Side-chain swaps in a minibinder against a DUF2513 domain-containing protein

The target was a DUF2513 domain-containing protein from Coriobacteriia, and the sequence used may represent a single domain of it. Its site was a largely helical surface with a hydrophobic middle and charged borders.

Target sequence: MTRDYDTMRTVLAIVAANDGPTSYGDFISVRDEAALKRELARLEADGLIESTIEFQDGSGICLGGEISGLTPEGREFFRLIENDRVWALVSRTLDSAGIDVSYPLLKEVSEEIVKRYVIGFIPDM

Starting minibinder: SISRKELLELARVQVAIDYLSRARRYAIRKGDKDFLRRVYESAKALAELHPVADELVRELKADV

Co-folded model of the target and the binder:
């Protein structure tokens, strides 16, 4: 099952890369706007971004606002998943399990993979 | 549904599959048939723990 987790990671990456506020327009590269809005709301609810972005009821038009940045929790989580190999393993794990998980469990999965990936590292062959 | 414990075990198995997949590529590139055989045996053992490794076993079976 295709997950919105890639959109979540893309949002975190864009916010992390900015030296200041992120506007809704900074996400123009995110083609699935419904997924983008859902992940923005999820990231804010989980305490990973600080956002004042609002959308008009019905139309879904952005009324303004900005993301001031990643929270300390959001930056810690992004550090776990910013590596593409780690993220591929997280994604495969969630796909194999066939479920969506809460943020605390997603973080636990990511931590386990980072721990195991570092210990078991071999050169790219 | 999957428990927390089962999900973390699945994560560990996925990392092991990735390690063996990289070892497979290396063995093929070097033409090291003995090493490729050992990778195949390791993948079979992993598949006994979790069926998500079955695809890797099938790929390796074609290689050996």
């Amino acid at each position: 099952m295709t997950r919105d987790y890639d959109t979540m990671r893309t949002v975190l990456a864009i916010v992390a890369a900015n030296d200041g506020p992120t506007s809704y327009g900074d996400f123009i590269s995110v083609r699935d706007e419904a997924a983008l809005k859902r992940e923005l709301a999820r990231l804010e609810a989980d305490g990973l971004i600080e956002s004042t972005i609002e959308f008009q009821d019905g139309s879904g038009i952005c009324l303004g606002g900005e993301i001031s940045g990643l929270t300390p929790e959001g930056r810690e989580f992004f550090r776990l998943i910013e590596n593409d190999r780690v993220w591929a393993l997280v994604s495969r794990t969630l796909d194999s399990a066939g479920i969506d998980v809460s943020y605390p469990l997603l973080k636990e999965v990511s931590e386990e993979i980072v721990k195991r990936y570092v210990i078991g590292f071999i050169p790219d062959m | 549904s999957i428990s927390r414990k089962e999900l973390l075990e699945l994560a560990r198995v996925q990392v092991a599959i990735d390690y063996l997949s990289r070892a497979r590529r290396y063995a093929i590139r070097k033409g090291d048939k003995d090493f490729l055989r050992r990778v195949y045996e390791s993948a079979k053992a992993l598949a006994e723990l979790h069926p998500v490794a079955d695809e890797l076993v099938r790929e390796l079976k074609a290689d050996v």

The binder had 64 residues, so every higher residue number below belongs to the target. The binder's first helix lay across target Leu89, Thr93, Ala97, Leu105, Val109 and Ile113. Around these sat the acidic Glu108 and Glu112, the basic Arg85, Arg92 and Arg116, and a loop that included Gly120 to Pro123.

All structures and outcomes here came from computed predictions of the interface, not from measurements. Each candidate was made from, and compared with, the baseline, meaning the best design up to that point.

1. The swaps p.Ile2Leu/p.Arg4Tyr/p.Leu8Tyr were predicted to be highly detrimental to binding, relative to the starting baseline. Binder Ile2 had rested on target Ala97 and Ile99, Arg4 had formed a salt bridge with Glu108, and Leu8 had lain against Glu108 and Val109. The candidate could not be placed reliably, so its contacts were unknown. Losing a charge pair while adding two bulky rings may have spoiled the fit.

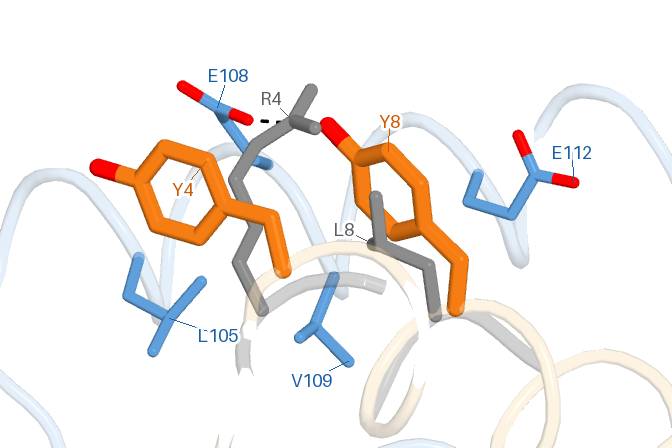
Binder swaps p.Arg4Tyr/p.Leu8Tyr beside target Leu105, Glu108, Val109 and Glu112, with old side chains gray, new ones orange and target residues blue. Each close-up shows one of several predicted models, with close polar atoms joined by dashes; some don't hold up in repeat predictions, and the text doesn't count them.

2. The interface after p.Arg12Tyr/p.Gln14Val/p.Tyr19Leu was modelled as less stable. Binder Tyr12 still touched target Arg116 but lacked arginine's salt bridge to Glu112. Val14 gave up glutamine's hydrogen bonds to target Arg92 and Ser96 while reaching Leu89, and Leu19 settled against Gly120 and Phe121. The added nonpolar contact apparently did not repay the polar losses, although no single swap could be blamed.

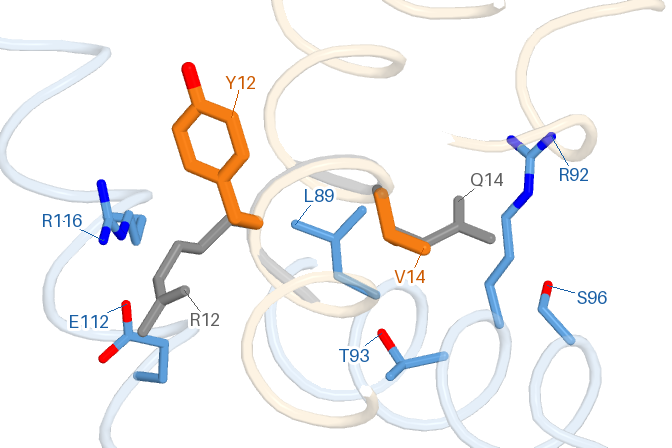
Binder swaps p.Arg12Tyr/p.Gln14Val with target Leu89, Arg92, Thr93, Ser96, Glu112 and Arg116.

3. Of the baseline and the p.Arg4Asn/p.Asp18Ser/p.Arg29Lys candidate, the better predicted binder was the baseline, by far. Binder Asn4 stayed on target Leu105 but lost the salt bridge to Glu108, while Ser18 lost the bridge to Arg85 and only grazed Leu89. Position 29 made no lasting contact in either form. Removing charge pairs at two distant points along the helix was the likeliest cause.

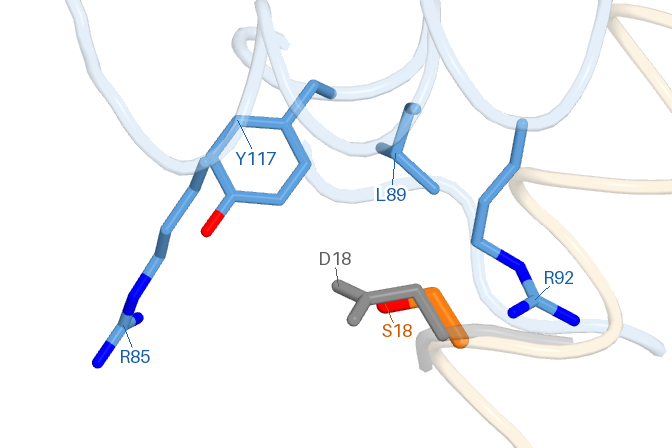
Binder swap p.Asp18Ser with target Arg85, Leu89, Arg92 and Tyr117.

4. Relative to the baseline, p.Gln14Ser/p.Tyr19Leu/p.Arg25Ser was expected to harm binding. Binder Ser14 made a hydrogen bond to target Thr93, but gave up glutamine's bonds to Arg92 and Ser96 and its packing against Arg92 and Thr93. Leu19 leaned on target Gly120, and Ser25 removed a positive charge near Arg85. Those two changes looked harmless, which suggested that serine was too small for position 14.

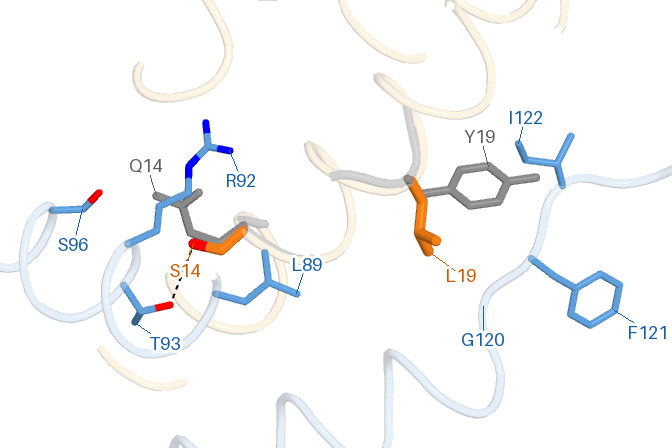
Binder swaps p.Gln14Ser/p.Tyr19Leu with target Arg92, Thr93, Ser96, Gly120 and Phe121.

5. With p.Arg12Tyr/p.Val15Trp, the computed interface was far less stable. In the baseline, binder Arg12 paired with target Glu112, and Val15 fitted against Ile113 and Arg116. No trustworthy arrangement emerged for the candidate. Tryptophan may have been too large for the space that valine occupied, and tyrosine could not supply arginine's charge.

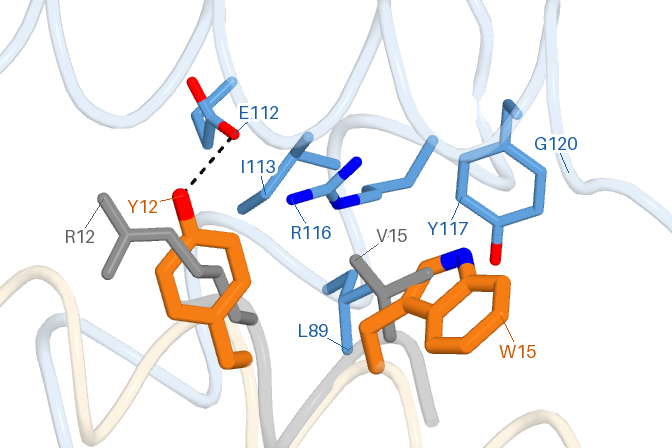
Binder swaps p.Arg12Tyr/p.Val15Trp with target Glu112, Ile113, Arg116 and Tyr117.

6. Between the baseline and p.Asp18Asn/p.Tyr26Ile, the prediction favored the baseline as the binder. Binder Asn18 kept its contact with target Leu89 but lost the salt bridge to Arg85, and the unchanged Gln14 lost its hydrogen bond to Arg92. Position 26 had no steady partner before or after. Since asparagine nearly matches aspartate in shape, the missing charge was a reasonable suspect.

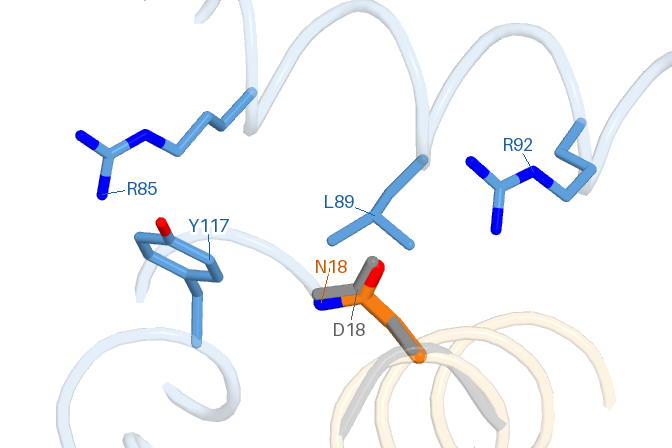
Binder swap p.Asp18Asn with target Arg85, Leu89, Arg92 and Tyr117.

7. The pair p.Ile2Met/p.Gln14Ile was predicted to benefit binding and became the new baseline. Binder Met2 kept target Ala97 but let go of Ile99. Ile14 surrendered glutamine's hydrogen bonds, stayed against target Arg92 and Thr93, and added Leu89. A branched hydrocarbon plausibly suited that leucine and the nonpolar parts of its neighbors. Valine had reached the same residues in candidate 2, so either isoleucine's extra carbon or the accompanying swaps made the difference.

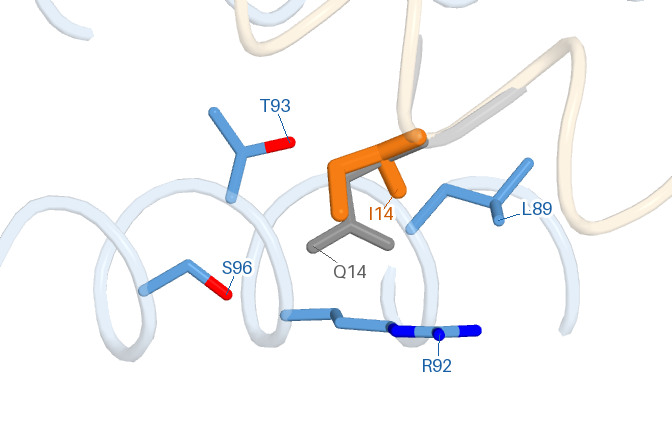
Binder swap p.Gln14Ile with target Leu89, Arg92, Thr93 and Ser96.

8. After p.Val15Phe/p.Ile17Glu/p.Val52Asp, the interface was expected to be less stable. Binder Phe15 reached target Leu89 and Tyr117 but left Ile113, where valine had sat. Glu17 gained a salt bridge to target Arg92, and Asp52 lost a faint touch on Ser96. The ring may have fitted poorly, as suspected for tryptophan in candidate 5, though either new acid could also have carried a cost.

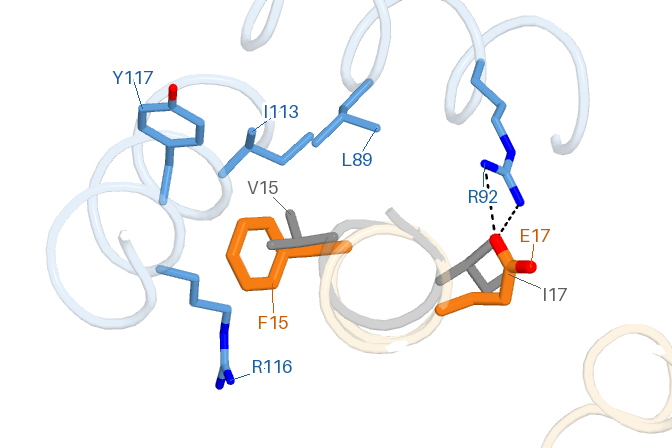
Binder swaps p.Val15Phe/p.Ile17Glu with target Leu89, Arg92, Ile113, Arg116 and Tyr117.

9. Of the baseline and p.Met2Glu/p.Leu10Arg/p.Arg22Glu, the stronger modelled binder was the baseline. Binder Glu2 lost methionine's contact with target Ala97. Arg10 retained leucine's partners, target Thr93, Ser96 and Ala97, and added hydrogen bonds to Ser96, including its backbone. Glu22 turned a like-charge encounter with target Arg85 into a salt bridge. These gains may have been outweighed by placing charges near a nonpolar patch, since charged groups are costly to strip of water.

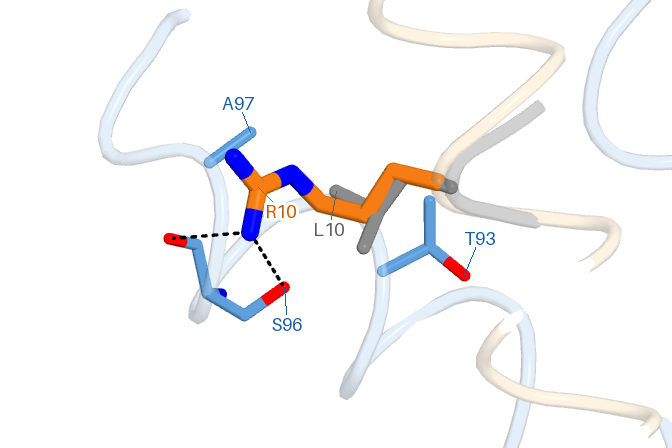
Binder swap p.Leu10Arg with target Thr93, Ser96 and Ala97.

10. The swaps p.Leu7Val/p.Arg12Asn/p.Arg22Ala were computed to be detrimental to binding. The shorter binder Val7 held target Leu105 but no longer reached Val109. Asn12 replaced the salt bridge to target Glu112 with hydrogen bonds to Glu112 and Arg116. Ala22 removed a positive charge near target Arg85, and binder Asp18 gained a hydrogen bond to Tyr117. Thinner hydrophobic packing and the lost charge pair probably counted for more.

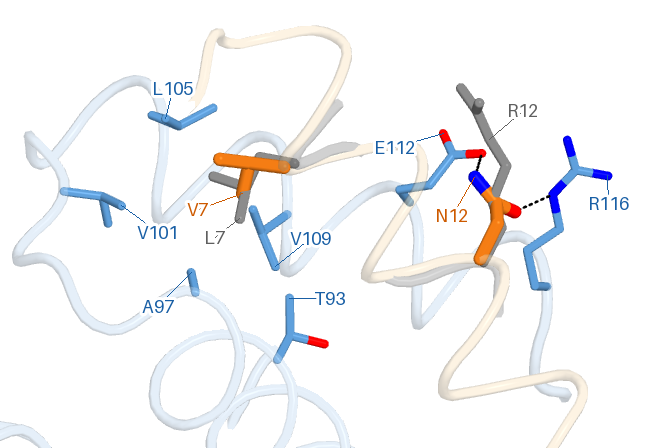
Binder swaps p.Leu7Val/p.Arg12Asn with target Leu105, Val109, Glu112 and Arg116.

11. The interface following p.Arg12His/p.Arg22Trp/p.Tyr26Ile was predicted to be much less stable. Binder His12 touched and hydrogen-bonded to target Glu112 and Arg116, but made no salt bridge, and Trp22 found no steady partner. In this baseline, binder Tyr26 had rested on target Met125 and Tyr19 on Ile122, and both contacts disappeared. Hydrogen bonds again seemed a poor substitute for arginine's charge, although the other losses may have contributed.

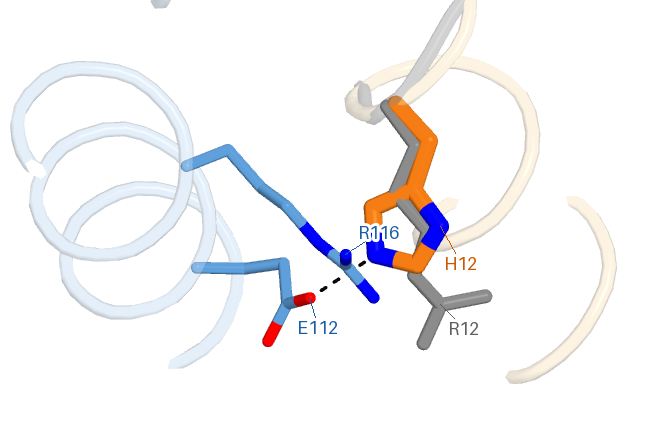
Binder swap p.Arg12His with target Glu112 and Arg116.

12. When p.Arg4Met/p.Ile14Thr/p.Ile17Leu was set against the baseline, the baseline was expected to bind better. Binder Met4 preserved contact with target Leu105 but could not pair with Glu108. Thr14 hydrogen-bonded to target Thr93 while losing Leu89, and Leu17 lost a glancing contact with Arg92. As with serine in candidate 4, a hydroxyl bonded to Thr93 did not appear to make up for what was removed.

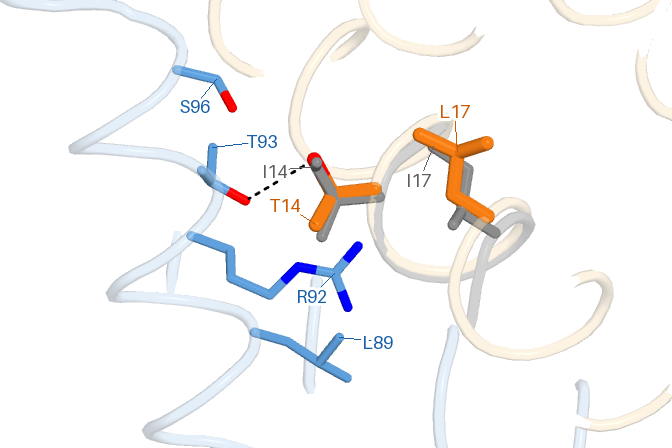
Binder swaps p.Ile14Thr/p.Ile17Leu with target Leu89, Arg92, Thr93 and Ser96.

13. Relative to the baseline, p.Tyr19His/p.Ala23Arg/p.Asp54Asn was modelled as beneficial for binding, and all three swaps were carried forward. Binder Tyr19 had lain on target Gly120 and Ile122, whereas His19 stayed on Gly120 and hydrogen-bonded to its backbone. Arg23 lost alanine's light touches on target Ile122 and Met125, and position 54 remained out of contact. Loops often leave backbone groups free for a polar partner, making histidine a plausible contributor, though it was never tested alone.

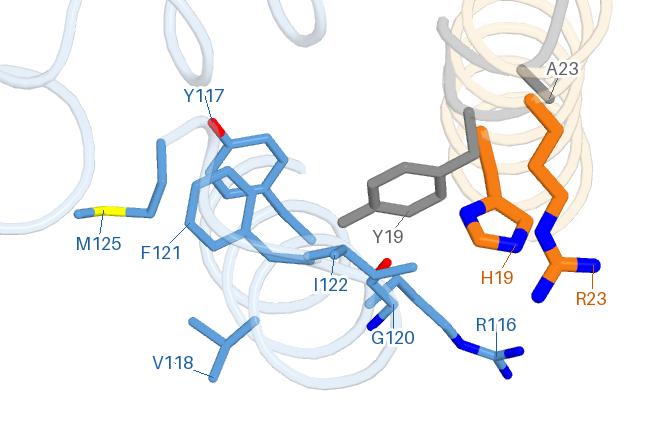
Binder swaps p.Tyr19His/p.Ala23Arg with target Gly120, Phe121, Ile122 and Met125.

14. With p.Glu9Leu/p.Ile17Asp/p.Ala45Lys, the predicted interface was more stable, and this candidate became the baseline. Binder Asp17 formed a salt bridge with target Arg92, which isoleucine had only brushed, although Ile14 slipped off Leu89. Positions 9 and 45 made no steady target contact but could have acted through the binder's fold. Glutamate had bridged to the same arginine in candidate 8, so that pairing did not guarantee a gain.

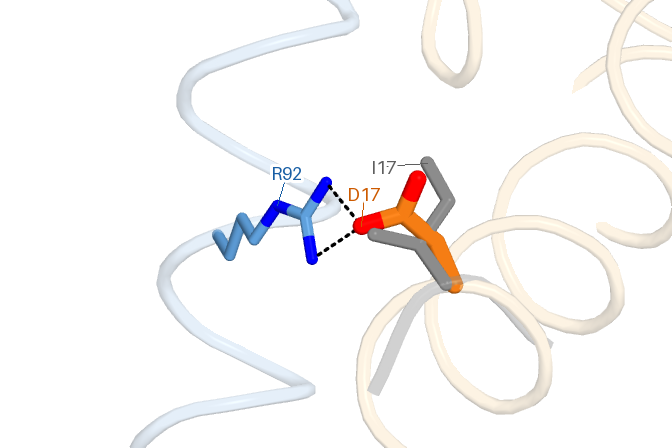
Binder swap p.Ile17Asp with target Arg92.

15. Of the baseline and p.Leu10Met/p.Ala11Asp, the better computed binder was the baseline, by a wide margin. Binder Leu10 had covered target Thr93, Ser96 and Ala97, and Ala11 had sat against Ile113. The candidate's position on the target was too uncertain to assign contacts. Pressing an acid against isoleucine was the more obvious chemical problem, though methionine's share remained unknown.

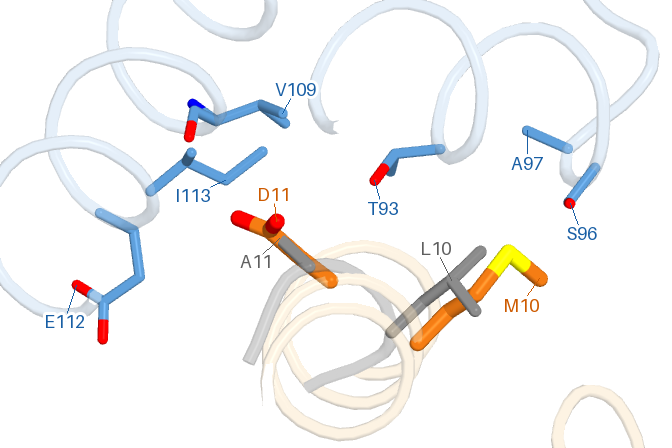
Binder swaps p.Leu10Met/p.Ala11Asp with target Thr93, Ser96, Ala97, Val109, Glu112 and Ile113.

16. The swaps p.Arg12Gly/p.Val13His/p.Leu49Gln were expected to be severely detrimental to binding. Binder Gly12 lost the salt bridge to target Glu112 and scarcely reached Arg116. The binder shifted on the target, and its His19 stopped packing against Gly120. Positions 13 and 49 had no steady target contact either way. Glycine tends to loosen helices, so damage to the fold may have compounded the missing side chain.

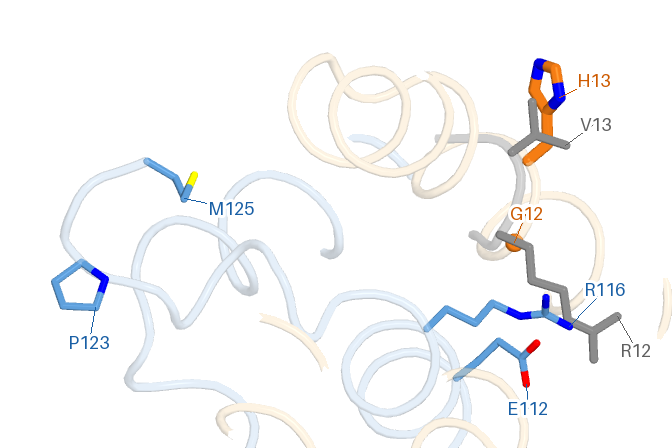
Binder swaps p.Arg12Gly/p.Val13His with target Glu112, Arg116, Pro123 and Met125.

17. The modelled interface after p.Met2Phe/p.Leu8Val/p.Arg12Asp was far less stable. Binder Met2 had touched target Ala97, Leu8 had spanned Glu108, Val109 and Glu112, and Arg12 had paired with Glu112. No dependable complex was obtained for comparison. Aspartate would have brought a negative charge toward that target glutamate, and valine may have been too short to cover leucine's patch.

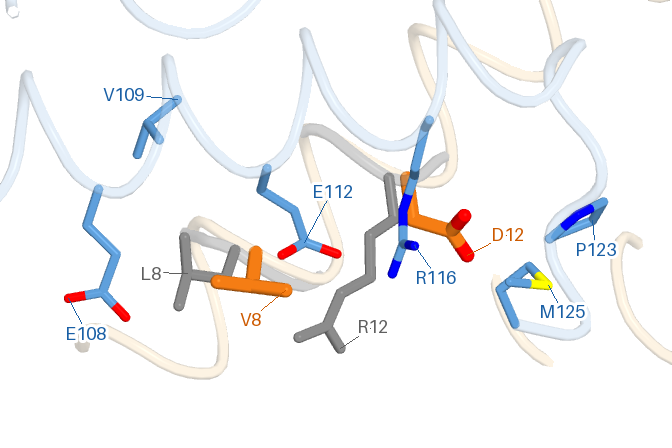
Binder swaps p.Leu8Val/p.Arg12Asp with target Glu108, Val109, Glu112 and Arg116.

18. Between the baseline and p.Leu7Glu/p.Leu49Phe, the baseline was predicted to bind far better. Binder Leu7 had nestled against target Leu105 and Val109, while Leu49 had no regular target partner. The candidate gave no convincing bound arrangement. A carboxylate probably suited that hydrophobic patch badly, though the larger residue at position 49 might also have disturbed the binder itself.

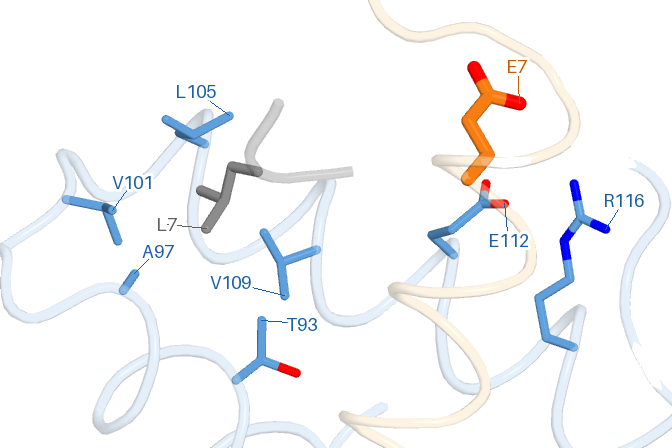
Binder swap p.Leu7Glu, laid onto the baseline's pose, with target Ala97, Val101, Leu105 and Val109.

The best design overall was candidate 14, which was predicted to bind far better than the start and had a confidently modelled interface. It carried p.Ile2Met/p.Gln14Ile, p.Tyr19His/p.Ala23Arg/p.Asp54Asn and p.Glu9Leu/p.Ile17Asp/p.Ala45Lys.

Final sequence: SMSRKELLLLARVIVADDHLSRRRRYAIRKGDKDFLRRVYESAKKLAELHPVANELVRELKADV

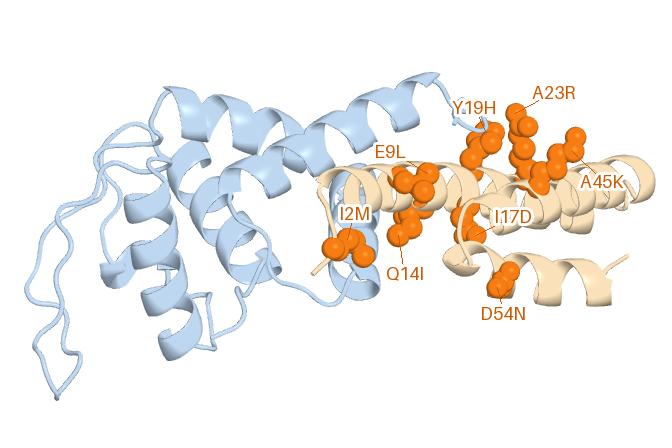
The whole final complex, with the target pale blue, the binder pale orange and side chains that differ from the start shown as orange spheres.

The predictions favored a binder helix with a closely fitted nonpolar face. Leu7 and Leu8 covered the region around target Val109, the small Ala11 and Val15 met Ile113, Leu10 and Ile14 lay over Thr93, and Met2 reached Ala97 from the preceding loop. Because swaps always came in groups, the preference at each position remained an inference.

Around that face, the predictions favored complementary charges: binder Arg4 for target Glu108, Arg12 for Glu112, and Asp17 for Arg92. Every candidate that replaced either binder arginine fared worse. Binder Asp18 and His19 also seemed worth keeping, although their earlier salt bridge and backbone hydrogen bond were not seen in the final model. There, Asp18 rested on target Leu89, His19 on Gly120 and Phe121, and the neighboring Leu20 on Ile122.

The predictions disfavored candidates with charges at binder positions 2, 7, 10 or 11, aromatic rings at 8 or 15, valine in place of leucine at 7 or 8, or small hydroxyl side chains at 14. Relieving the like-charge pairing near target Arg85 never rescued a candidate that also gave up packing or a salt bridge elsewhere.